# Side-chain substitutions in a minibinder against dynein light chain

The target is a eukaryotic dynein light chain, a small subunit of the dynein motor complex. The site considered here spans a helix, the exposed edge of a β-sheet and the neighboring loops, and offers both charged and nonpolar surface. The binder is a 94-residue miniprotein.

Target sequence: MCDQKAVIKNVNMLEEMQQDSMECATQALEKYNIEKDIVAHIKEEFDKYNPTWHCIVGKNFGSYVTHETEHFIYFYLDQVAILLFKSG

Starting binder sequence: GPLPADAAAGWRASIAVDREDYERVMRLSPGERERLRRRLEARVASLPARARLDIDENRVVILFYPDDPNATAEDMARLARRLQETLERLLEEQ

A model of the two together, with the target as the first chain:
């Protein structure tokens, strides 16, 4: 059994929403093997509650996130970088 | 699919399109989708990134590679917004 652990790099978001983001990403990685399915799943789940969200999934983002708006999280889950933030 | 070998090293990322844009793309014919891909690549040639539209039966995403291997997450978010806005404009013109 592989337990995936999230490593938060930067965040501006309530703790409950941080947990929801990481849990959603964990479920996406368990369900899908392809970045496009992972990124789409996360965006769709968050847009259900409060559109509009942007999700970027990839590898080796730059070091430090300086985004100051609310509802922003940048984390690694395994070796996948996930950036999730709200527009507007 | 992955970008060509001439893509910038170090970074690659996938951006999900929203439901409305996905539906617009899926209504296009295969030829119209290929035209959309070419137009996106032409429009973003001046950005500090390479990008392509990746379409399959279930998903539409923008794949992109920033030119700067040290691009920050804020740079990635800025590029993502510009790429999504560019796609939306192209869909309106199509």
């Amino acid at each position: 059994m592989c337990d995936q652990k999230a490593v938060i790099k930067n965040v501006n978001m309530l703790e409950e929403m941080q947990q929801d983001s990481m849990e959603c990403a964990t479920q996406a990685l368990e369900k899908y093997n392809i970045e496009k399915d992972i990124v789409a799943h996360i965006k769709e789940e968050f847009d259900k509650y409060n559109p509009t969200w942007h999700c970027i999934v990839g590898k080796n983002f730059g070091s430090y996130v300086t985004h100051e708006t609310e509802h922003f999280i940048y984390f690694y889950l395994d070796q996948v970088a996930i950036l999730l933030f709200k527009s507007g | 699919g992955p970008l060509p070998a001439d893509a910038a090293a170090g970074w690659r990322a996938s951006i999900a399109v929203d439901r409305e844009d996905y539906e617009r793309v899926m209504r296009l014919s295969p030829g119209e989708r290929e035209r959309l891909r070419r137009r996106l690549e032409a429009r973003v040639a001046s950005l500090p990134a390479r990008a392509r539209l990746d379409i399959d039966e279930n998903r539409v995403v923008i794949l992109f590679y920033p030119d700067d291997p040290n691009a920050t997450a804020e740079d990635m978010a800025r590029l993502a917004r510009r790429l999504q806005e560019t796609l939306e404009r192209l869909l309106e013109e199509q």

All structures and binding outcomes here come from a prediction model, and none has been measured experimentally. Each candidate is made from, and compared with, the best design so far, called the template. Substitutions always refer to the binder.

## 1. Ser14Leu/Asp54Trp/Thr72Gln/Ala77Val

Ser14Leu/Asp54Trp/Thr72Gln/Ala77Val ranks far lower than the template, which is the starting design. In the template, Ser14 on the binder's first strand hydrogen-bonds to target Glu35, and Asp54 on the second forms a salt bridge with target Lys36. Loop residue Thr72 only grazes the target, while Ala77 on the fourth helix rests against target Phe85. Leucine and tryptophan cannot make those polar side-chain contacts, but the model finds no reliable pose, and no single substitution can be blamed.

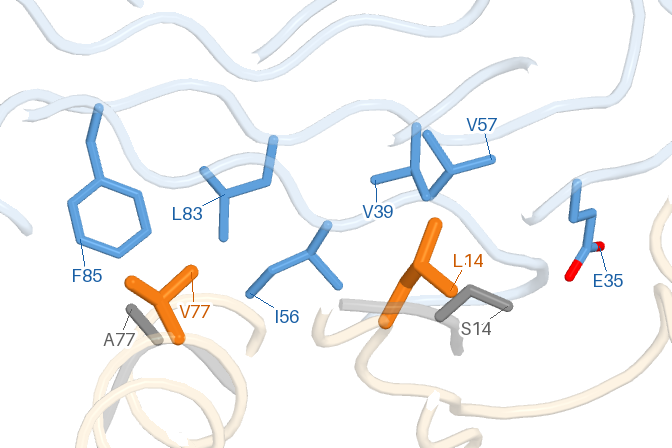
Ser14Leu and Ala77Val laid onto the template's pose near target Glu35, Val57 and Phe85, with old side chains gray, new ones orange and target residues blue. Each close-up shows one of several predicted models, with close polar atoms joined by dashes; the text follows the consensus of the predictions, so the two can differ.

## 2. Asp54Ala

Asp54Ala is predicted to diminish binding. The salt bridge to target Lys36 disappears, and alanine makes no lasting contact in its place. Because this is the only change, it suggests that the lysine's positive charge is worth matching with a carboxylate.

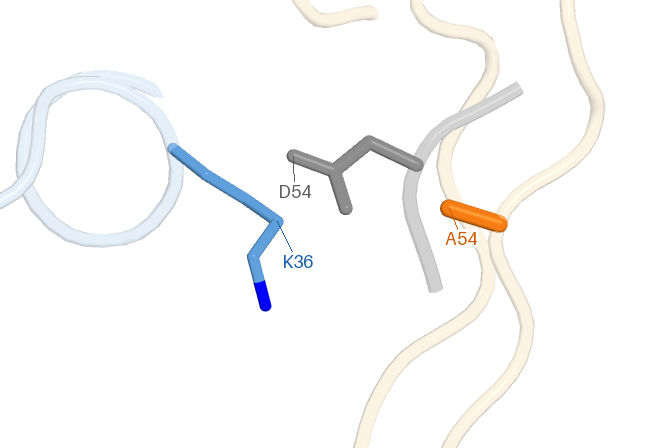
Asp54Ala beside target Lys36.

## 3. Ala13Leu/Asp56Tyr

With Ala13Leu/Asp56Tyr, the binder is much less likely to bind, by the model, and has no dependable placement. Ala13 on the first strand lightly brushes target Ile56, Val57, Gly58 and Phe61, and Asp56 on the second is another charged partner for target Lys36. Crowding at the sheet edge, the lost charge or both could be responsible.

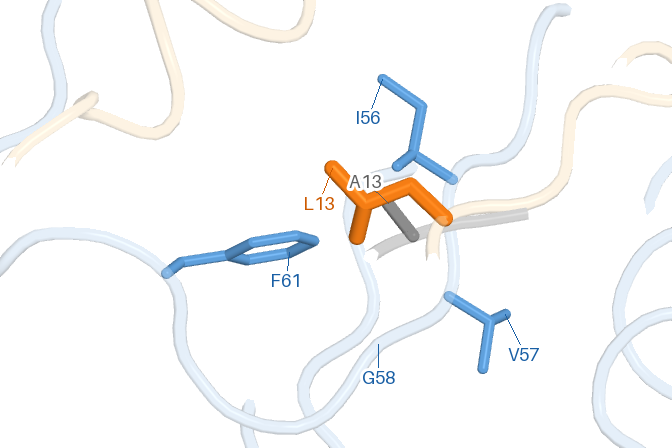
Ala13Leu among target Ile56, Val57, Gly58 and Phe61.

## 4. Arg12Gly/Ser14Tyr/Arg59Ser/Ala77Glu

The candidate carrying Arg12Gly/Ser14Tyr/Arg59Ser/Ala77Glu ranks far lower. In the template, loop residue Arg12 pairs with target Glu35, and Arg59 on the third strand lies along the target helix, forming salt bridges with its Asp37 and Glu44. Both positive charges are removed, Ser14 gives way to a large ring, and an acid is introduced where Ala77 met target Phe85. Without a trustworthy pose, these effects cannot be separated.

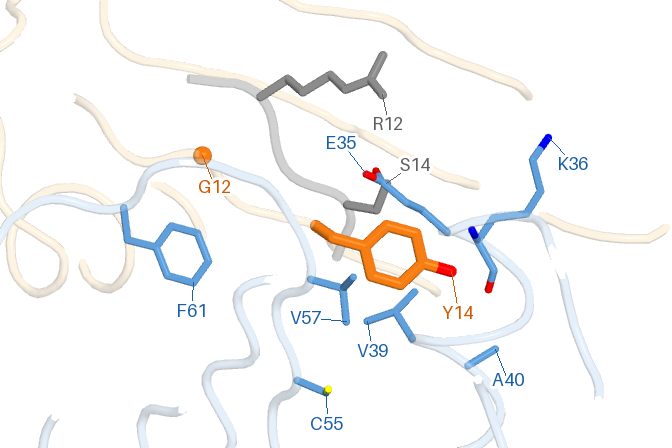
Ser14Tyr and Arg12Gly laid onto the template's pose near target Glu35, Lys36, Val39 and Val57.

## 5. Ala13Val

Ala13Val lowers the ranking. Valine sits against target Ile56 and Phe61 more fully than alanine did, and some packing is added elsewhere. However, binder Arg12 loses its backbone hydrogen bond to target Lys59, while binder Ala16 and Phe64 lose contact with target Ala40 and Ile56, respectively. A larger side chain here may displace the strand, which would also fit the leucine candidate.

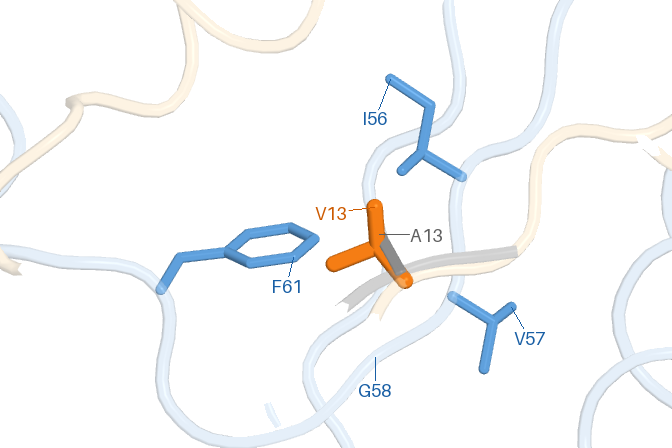
Ala13Val beside target Ile56, Val57, Gly58 and Phe61.

## 6. Arg12Lys/Ser14Tyr/Arg59Ser/Ala73Glu

Arg12Lys/Ser14Tyr/Arg59Ser/Ala73Glu is predicted to diminish binding sharply, and the model cannot settle on a complex. Position 12 stays positive and position 14 grows, while serine again lacks the charge and reach of Arg59 toward the target helix. Ala73, on the binder's fourth helix, nestles against target Val65, Tyr74 and Leu83, a largely nonpolar setting where glutamate could be costly. None of these changes is isolated.

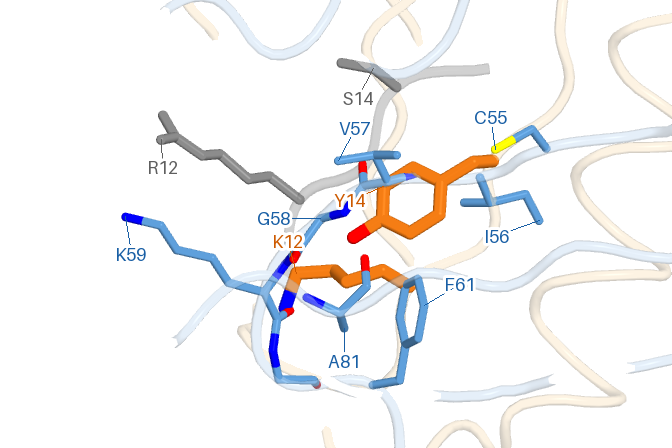
Ser14Tyr and Arg12Lys laid onto the template's pose near target Ile56, Val57, Lys59 and Phe61.

## 7. Arg12Val/Asp54Leu/Arg59Lys/Gln84Leu

The model rates Arg12Val/Asp54Leu/Arg59Lys/Gln84Leu as far less likely to bind and gives it no credible pose. Nonpolar side chains replace those that engaged target Glu35, Lys36 and, in the case of Gln84 on the fourth helix, His54. Lysine keeps the charge at position 59 but offers fewer hydrogen bonds than arginine. The combined loss of polar contacts is a plausible cause.

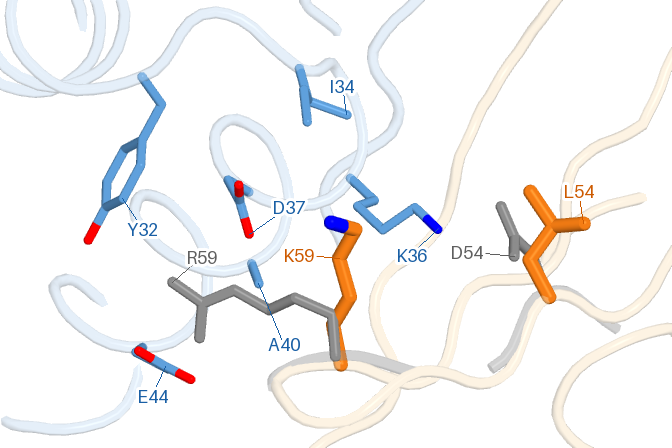
Arg59Lys and Asp54Leu laid onto the template's pose near target Tyr32, Lys36, Asp37 and Glu44.

## 8. Ala77Met

Ala77Met is predicted to boost binding. Alanine reached only target Phe85, whereas methionine also extends to target Val65 and Leu83. Its long, flexible, nonpolar side chain probably fills space left empty over this hydrophobic patch. Binder Ala16 also trades packing against target Ala40 for a backbone hydrogen bond with target Cys55. This candidate becomes the template.

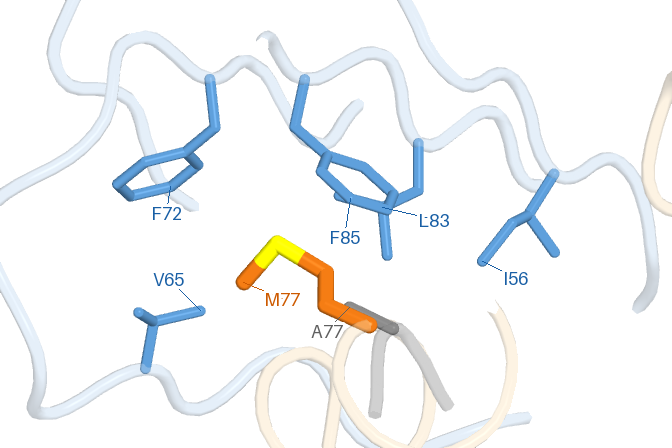
Ala77Met among target Ile56, Val65, Phe72, Leu83 and Phe85.

## 9. Ile15Glu/Asp18Gly/Ala71Gly/Met77Glu

Ile15Glu/Asp18Gly/Ala71Gly/Met77Glu falls far lower in the ranking. The binder adopts a different pose, in which position 15, formerly skimming target Val39, Cys55 and Ile56, forms backbone hydrogen bonds with target Phe61 and Ser63. Loop position 18 gives up its salt bridge to target Lys43, and position 71 its backbone bond to target Gly62. Glu77 has no stable contact. Flexible glycines and new charges may together undermine the original arrangement.

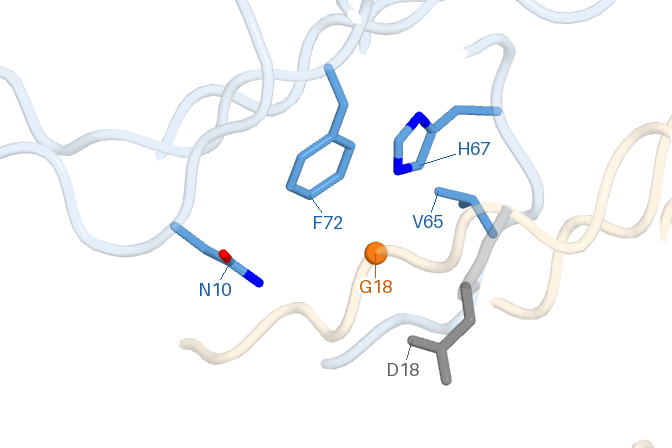
Asp18Gly near target Asn10, Val65, His67 and Phe72, with the template laid onto the new pose.

## 10. Glu74Leu

Glu74Leu makes the binder less likely to bind, by the model. Glu74, on the fourth helix, hydrogen-bonds to the backbone of target Thr66 and His67, while leucine only skims that loop. The hydrogen bonds from binder Ser14 to target Glu35 and from binder Ala16 to target Cys55 also disappear. The loop's exposed backbone appears to favor a polar partner.

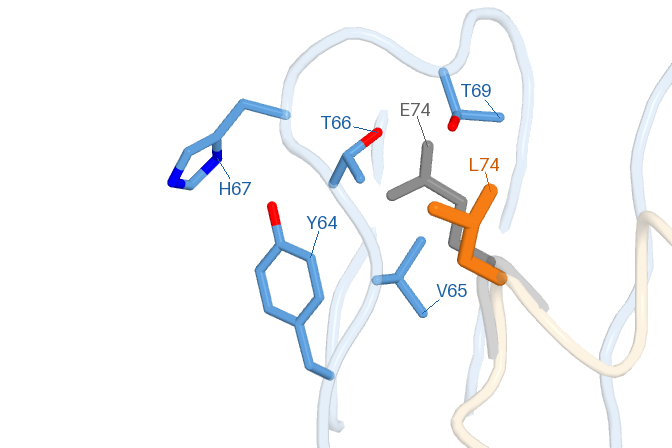
Glu74Leu beside target Tyr64, Thr66, His67 and Thr69.

## 11. Asp18Trp/Arg81Tyr

A large drop in predicted binding follows Asp18Trp/Arg81Tyr. In the template, Asp18 pairs with target Lys43, and Arg81 on the fourth helix lies against target Phe85 while forming a salt bridge with target Glu70. Aromatic rings add bulk and supply neither charge. The pose is too uncertain to show which change matters more.

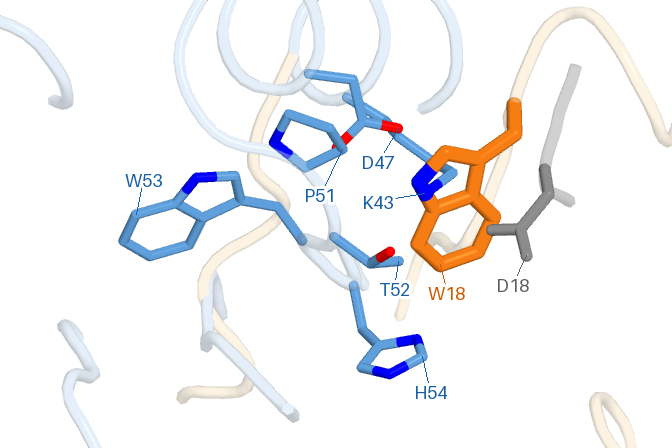
Asp18Trp laid onto the template's pose near target Lys43, Asp47, Trp53 and His54.

## 12. Met77Glu

On its own, Met77Glu ranks lower. Glutamate still touches target Phe85 and finds hydrogen bonds to target Tyr64 and Thr69, but it leaves target Val65 and Leu83. Binder Thr72 also loses its packing against target Tyr64. The new polar contacts apparently do not make up for uncovering the hydrophobic patch.

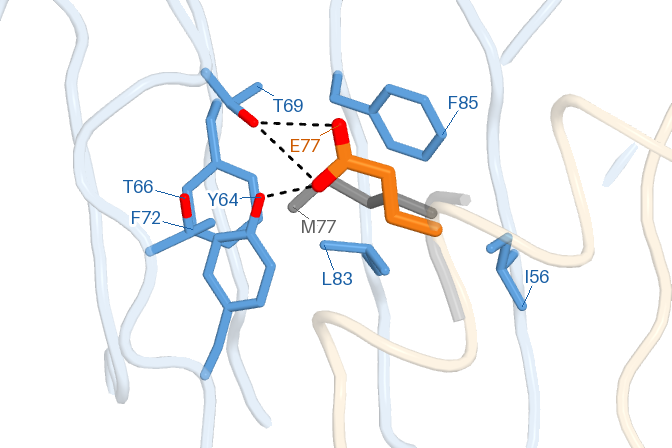
Met77Glu near target Tyr64, Thr69, Leu83 and Phe85.

## 13. Arg59Tyr/Met77Ala

Arg59Tyr/Met77Ala is predicted to diminish binding substantially. Tyrosine retains packing against target Lys36 but loses the arginine's salt bridges to target Asp37 and Glu44 and its hydrogen bond to target Tyr32. Alanine again reaches only target Phe85. That reversal undoes an earlier gain, and the lost charge probably adds to the cost.

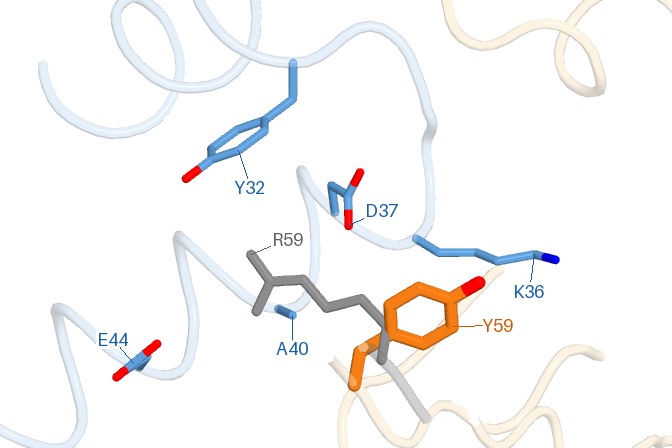
Arg59Tyr beside target Tyr32, Lys36, Asp37, Ala40 and Glu44.

## 14. Ser14Tyr/Gln84His

Ser14Tyr/Gln84His ranks higher and becomes the template. Tyr14 keeps the backbone bond to target Val57 and exchanges serine's hydrogen bond with target Glu35 for packing against target Glu35, Lys36 and Val39. His84 rests on target His54, as glutamine did. The ring's broader coverage of the helix is an attractive explanation, although neither substitution is tested alone. Tyr14 is evidently compatible with this site, which suggests that its companion changes hurt candidates 4 and 6.

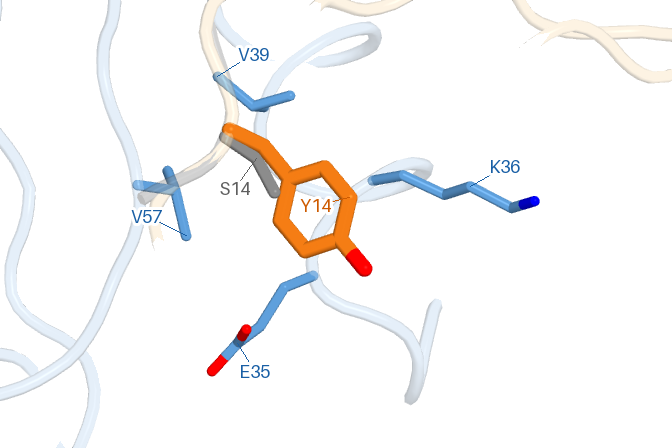
Ser14Tyr beside target Glu35, Lys36, Val39 and Val57.

## 15. Leu3Pro/Asp6Leu/Arg12Lys/Ile15Ser

With Leu3Pro/Asp6Leu/Arg12Lys/Ile15Ser, the binder is more likely to bind, by the model. Positions 3 and 6, near the amino terminus, have no persistent target contact before or after. Lys12 gives up the salt bridge to target Glu35, but the like-charge approach to target Lys59 is no longer seen either. Ser15 hydrogen-bonds to the backbone of target Cys55 as binder Ala16 loses its own bond there, and binder Asp18 parts from target Lys43. These mixed changes do not clearly explain the gain. All four substitutions pass into the template.

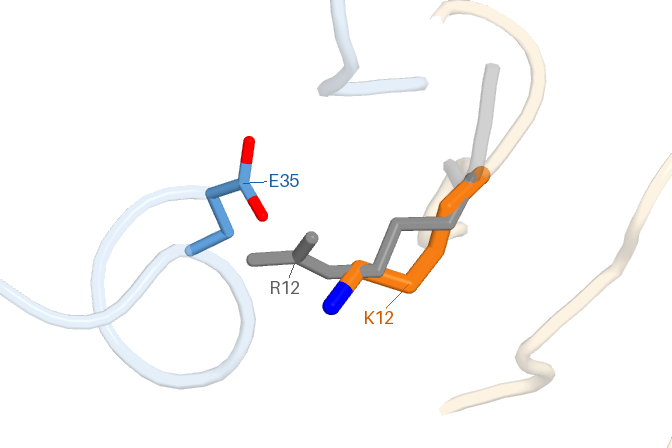
Arg12Lys near target Glu35.

## 16. Tyr14Phe/Asp18Arg/Ala80Phe/Arg81Glu

Tyr14Phe/Asp18Arg/Ala80Phe/Arg81Glu ranks much lower. Phe14 preserves the tyrosine's contacts, and position 18 remains only marginally in touch with target Lys43. On the fourth helix, Phe80 extends alanine's packing on target Ile56 to target His54 and Phe85. Glu81, however, loses the arginine's contact with target Phe85 and its hydrogen bonds to the backbone of target Lys86 and Ser87. Binder Arg19 also separates from target Glu44. The charge reversal at position 81 is a suspect, though crowding by Phe80 cannot be excluded.

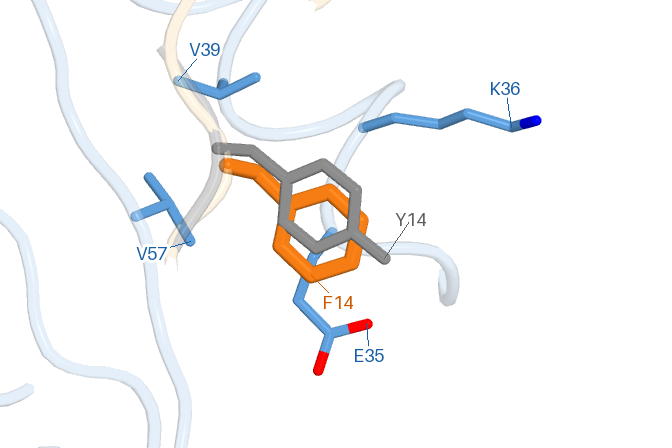
Tyr14Phe beside target Glu35, Lys36, Val39 and Val57.

## 17. Ala71Thr/Arg81Ser

For Ala71Thr/Arg81Ser, the model predicts greatly diminished binding. Thr71 lacks the backbone hydrogen bond that alanine made with target Gly62. Ser81 only grazes target His54 and Phe85, and seems too short to reach the backbone that arginine engaged. Either loss could account for the result, so the template is retained.

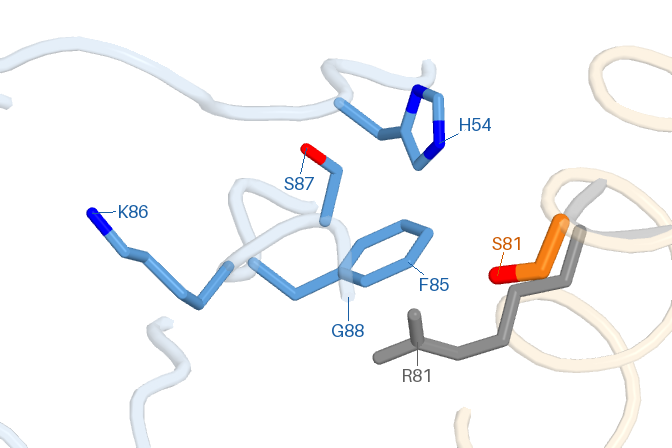
Arg81Ser near target His54, Phe85, Lys86 and Ser87.

## The resulting design

The best design is candidate 15, which carries Leu3Pro/Asp6Leu/Arg12Lys/Ser14Tyr/Ile15Ser/Ala77Met/Gln84His. It ranks far higher than the starting design, and the model is confident in its interface.

Final binder sequence: GPPPALAAAGWKAYSAVDREDYERVMRLSPGERERLRRRLEARVASLPARARLDIDENRVVILFYPDDPNATAEDMMRLARRLHETLERLLEEQ

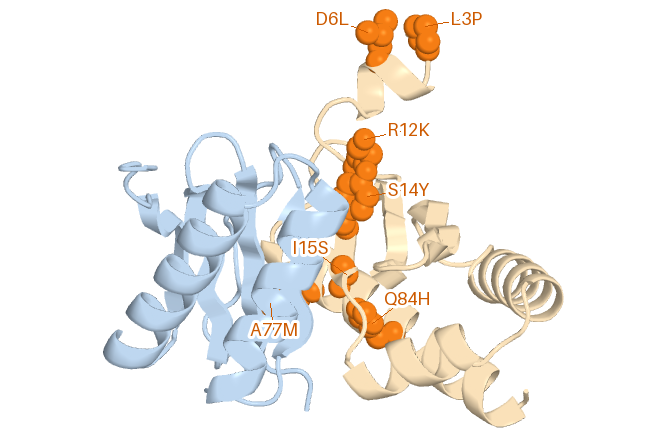
The whole final complex, with the target pale blue, the binder pale orange and side chains that differ from the start as orange spheres.

## What the predictions favor

Along the target's sheet edge, the predictions favor a closely paired binder strand with a small residue at position 13. Tyr14 covers the adjacent target helix and Ser15 bonds to the backbone of target Cys55, although each was gained alongside other changes.

The target helix calls for complementary charges: binder Asp54 and Asp56 for target Lys36, Arg59 for target Asp37, and Arg19 for target Glu44. Only Asp54 is tested alone, but every candidate replacing Asp56 or Arg59 also ranks far lower.

On the binder's fourth helix, the clearest preference is a long nonpolar residue at position 77, where methionine covers target Val65, Leu83 and Phe85 and outranks both alanine and glutamate. Polar Glu74 is favored over leucine beside the target loop. Ala71, Ala73, Ala80 and Arg81 appear worth keeping, on evidence from combined substitutions only.

The predictions argue against enlarging position 13, removing the charges that face the target helix, or placing an acid over the hydrophobic patch. Added packing is not sufficient in itself, and appears to help only when the surrounding backbone and polar contacts largely survive.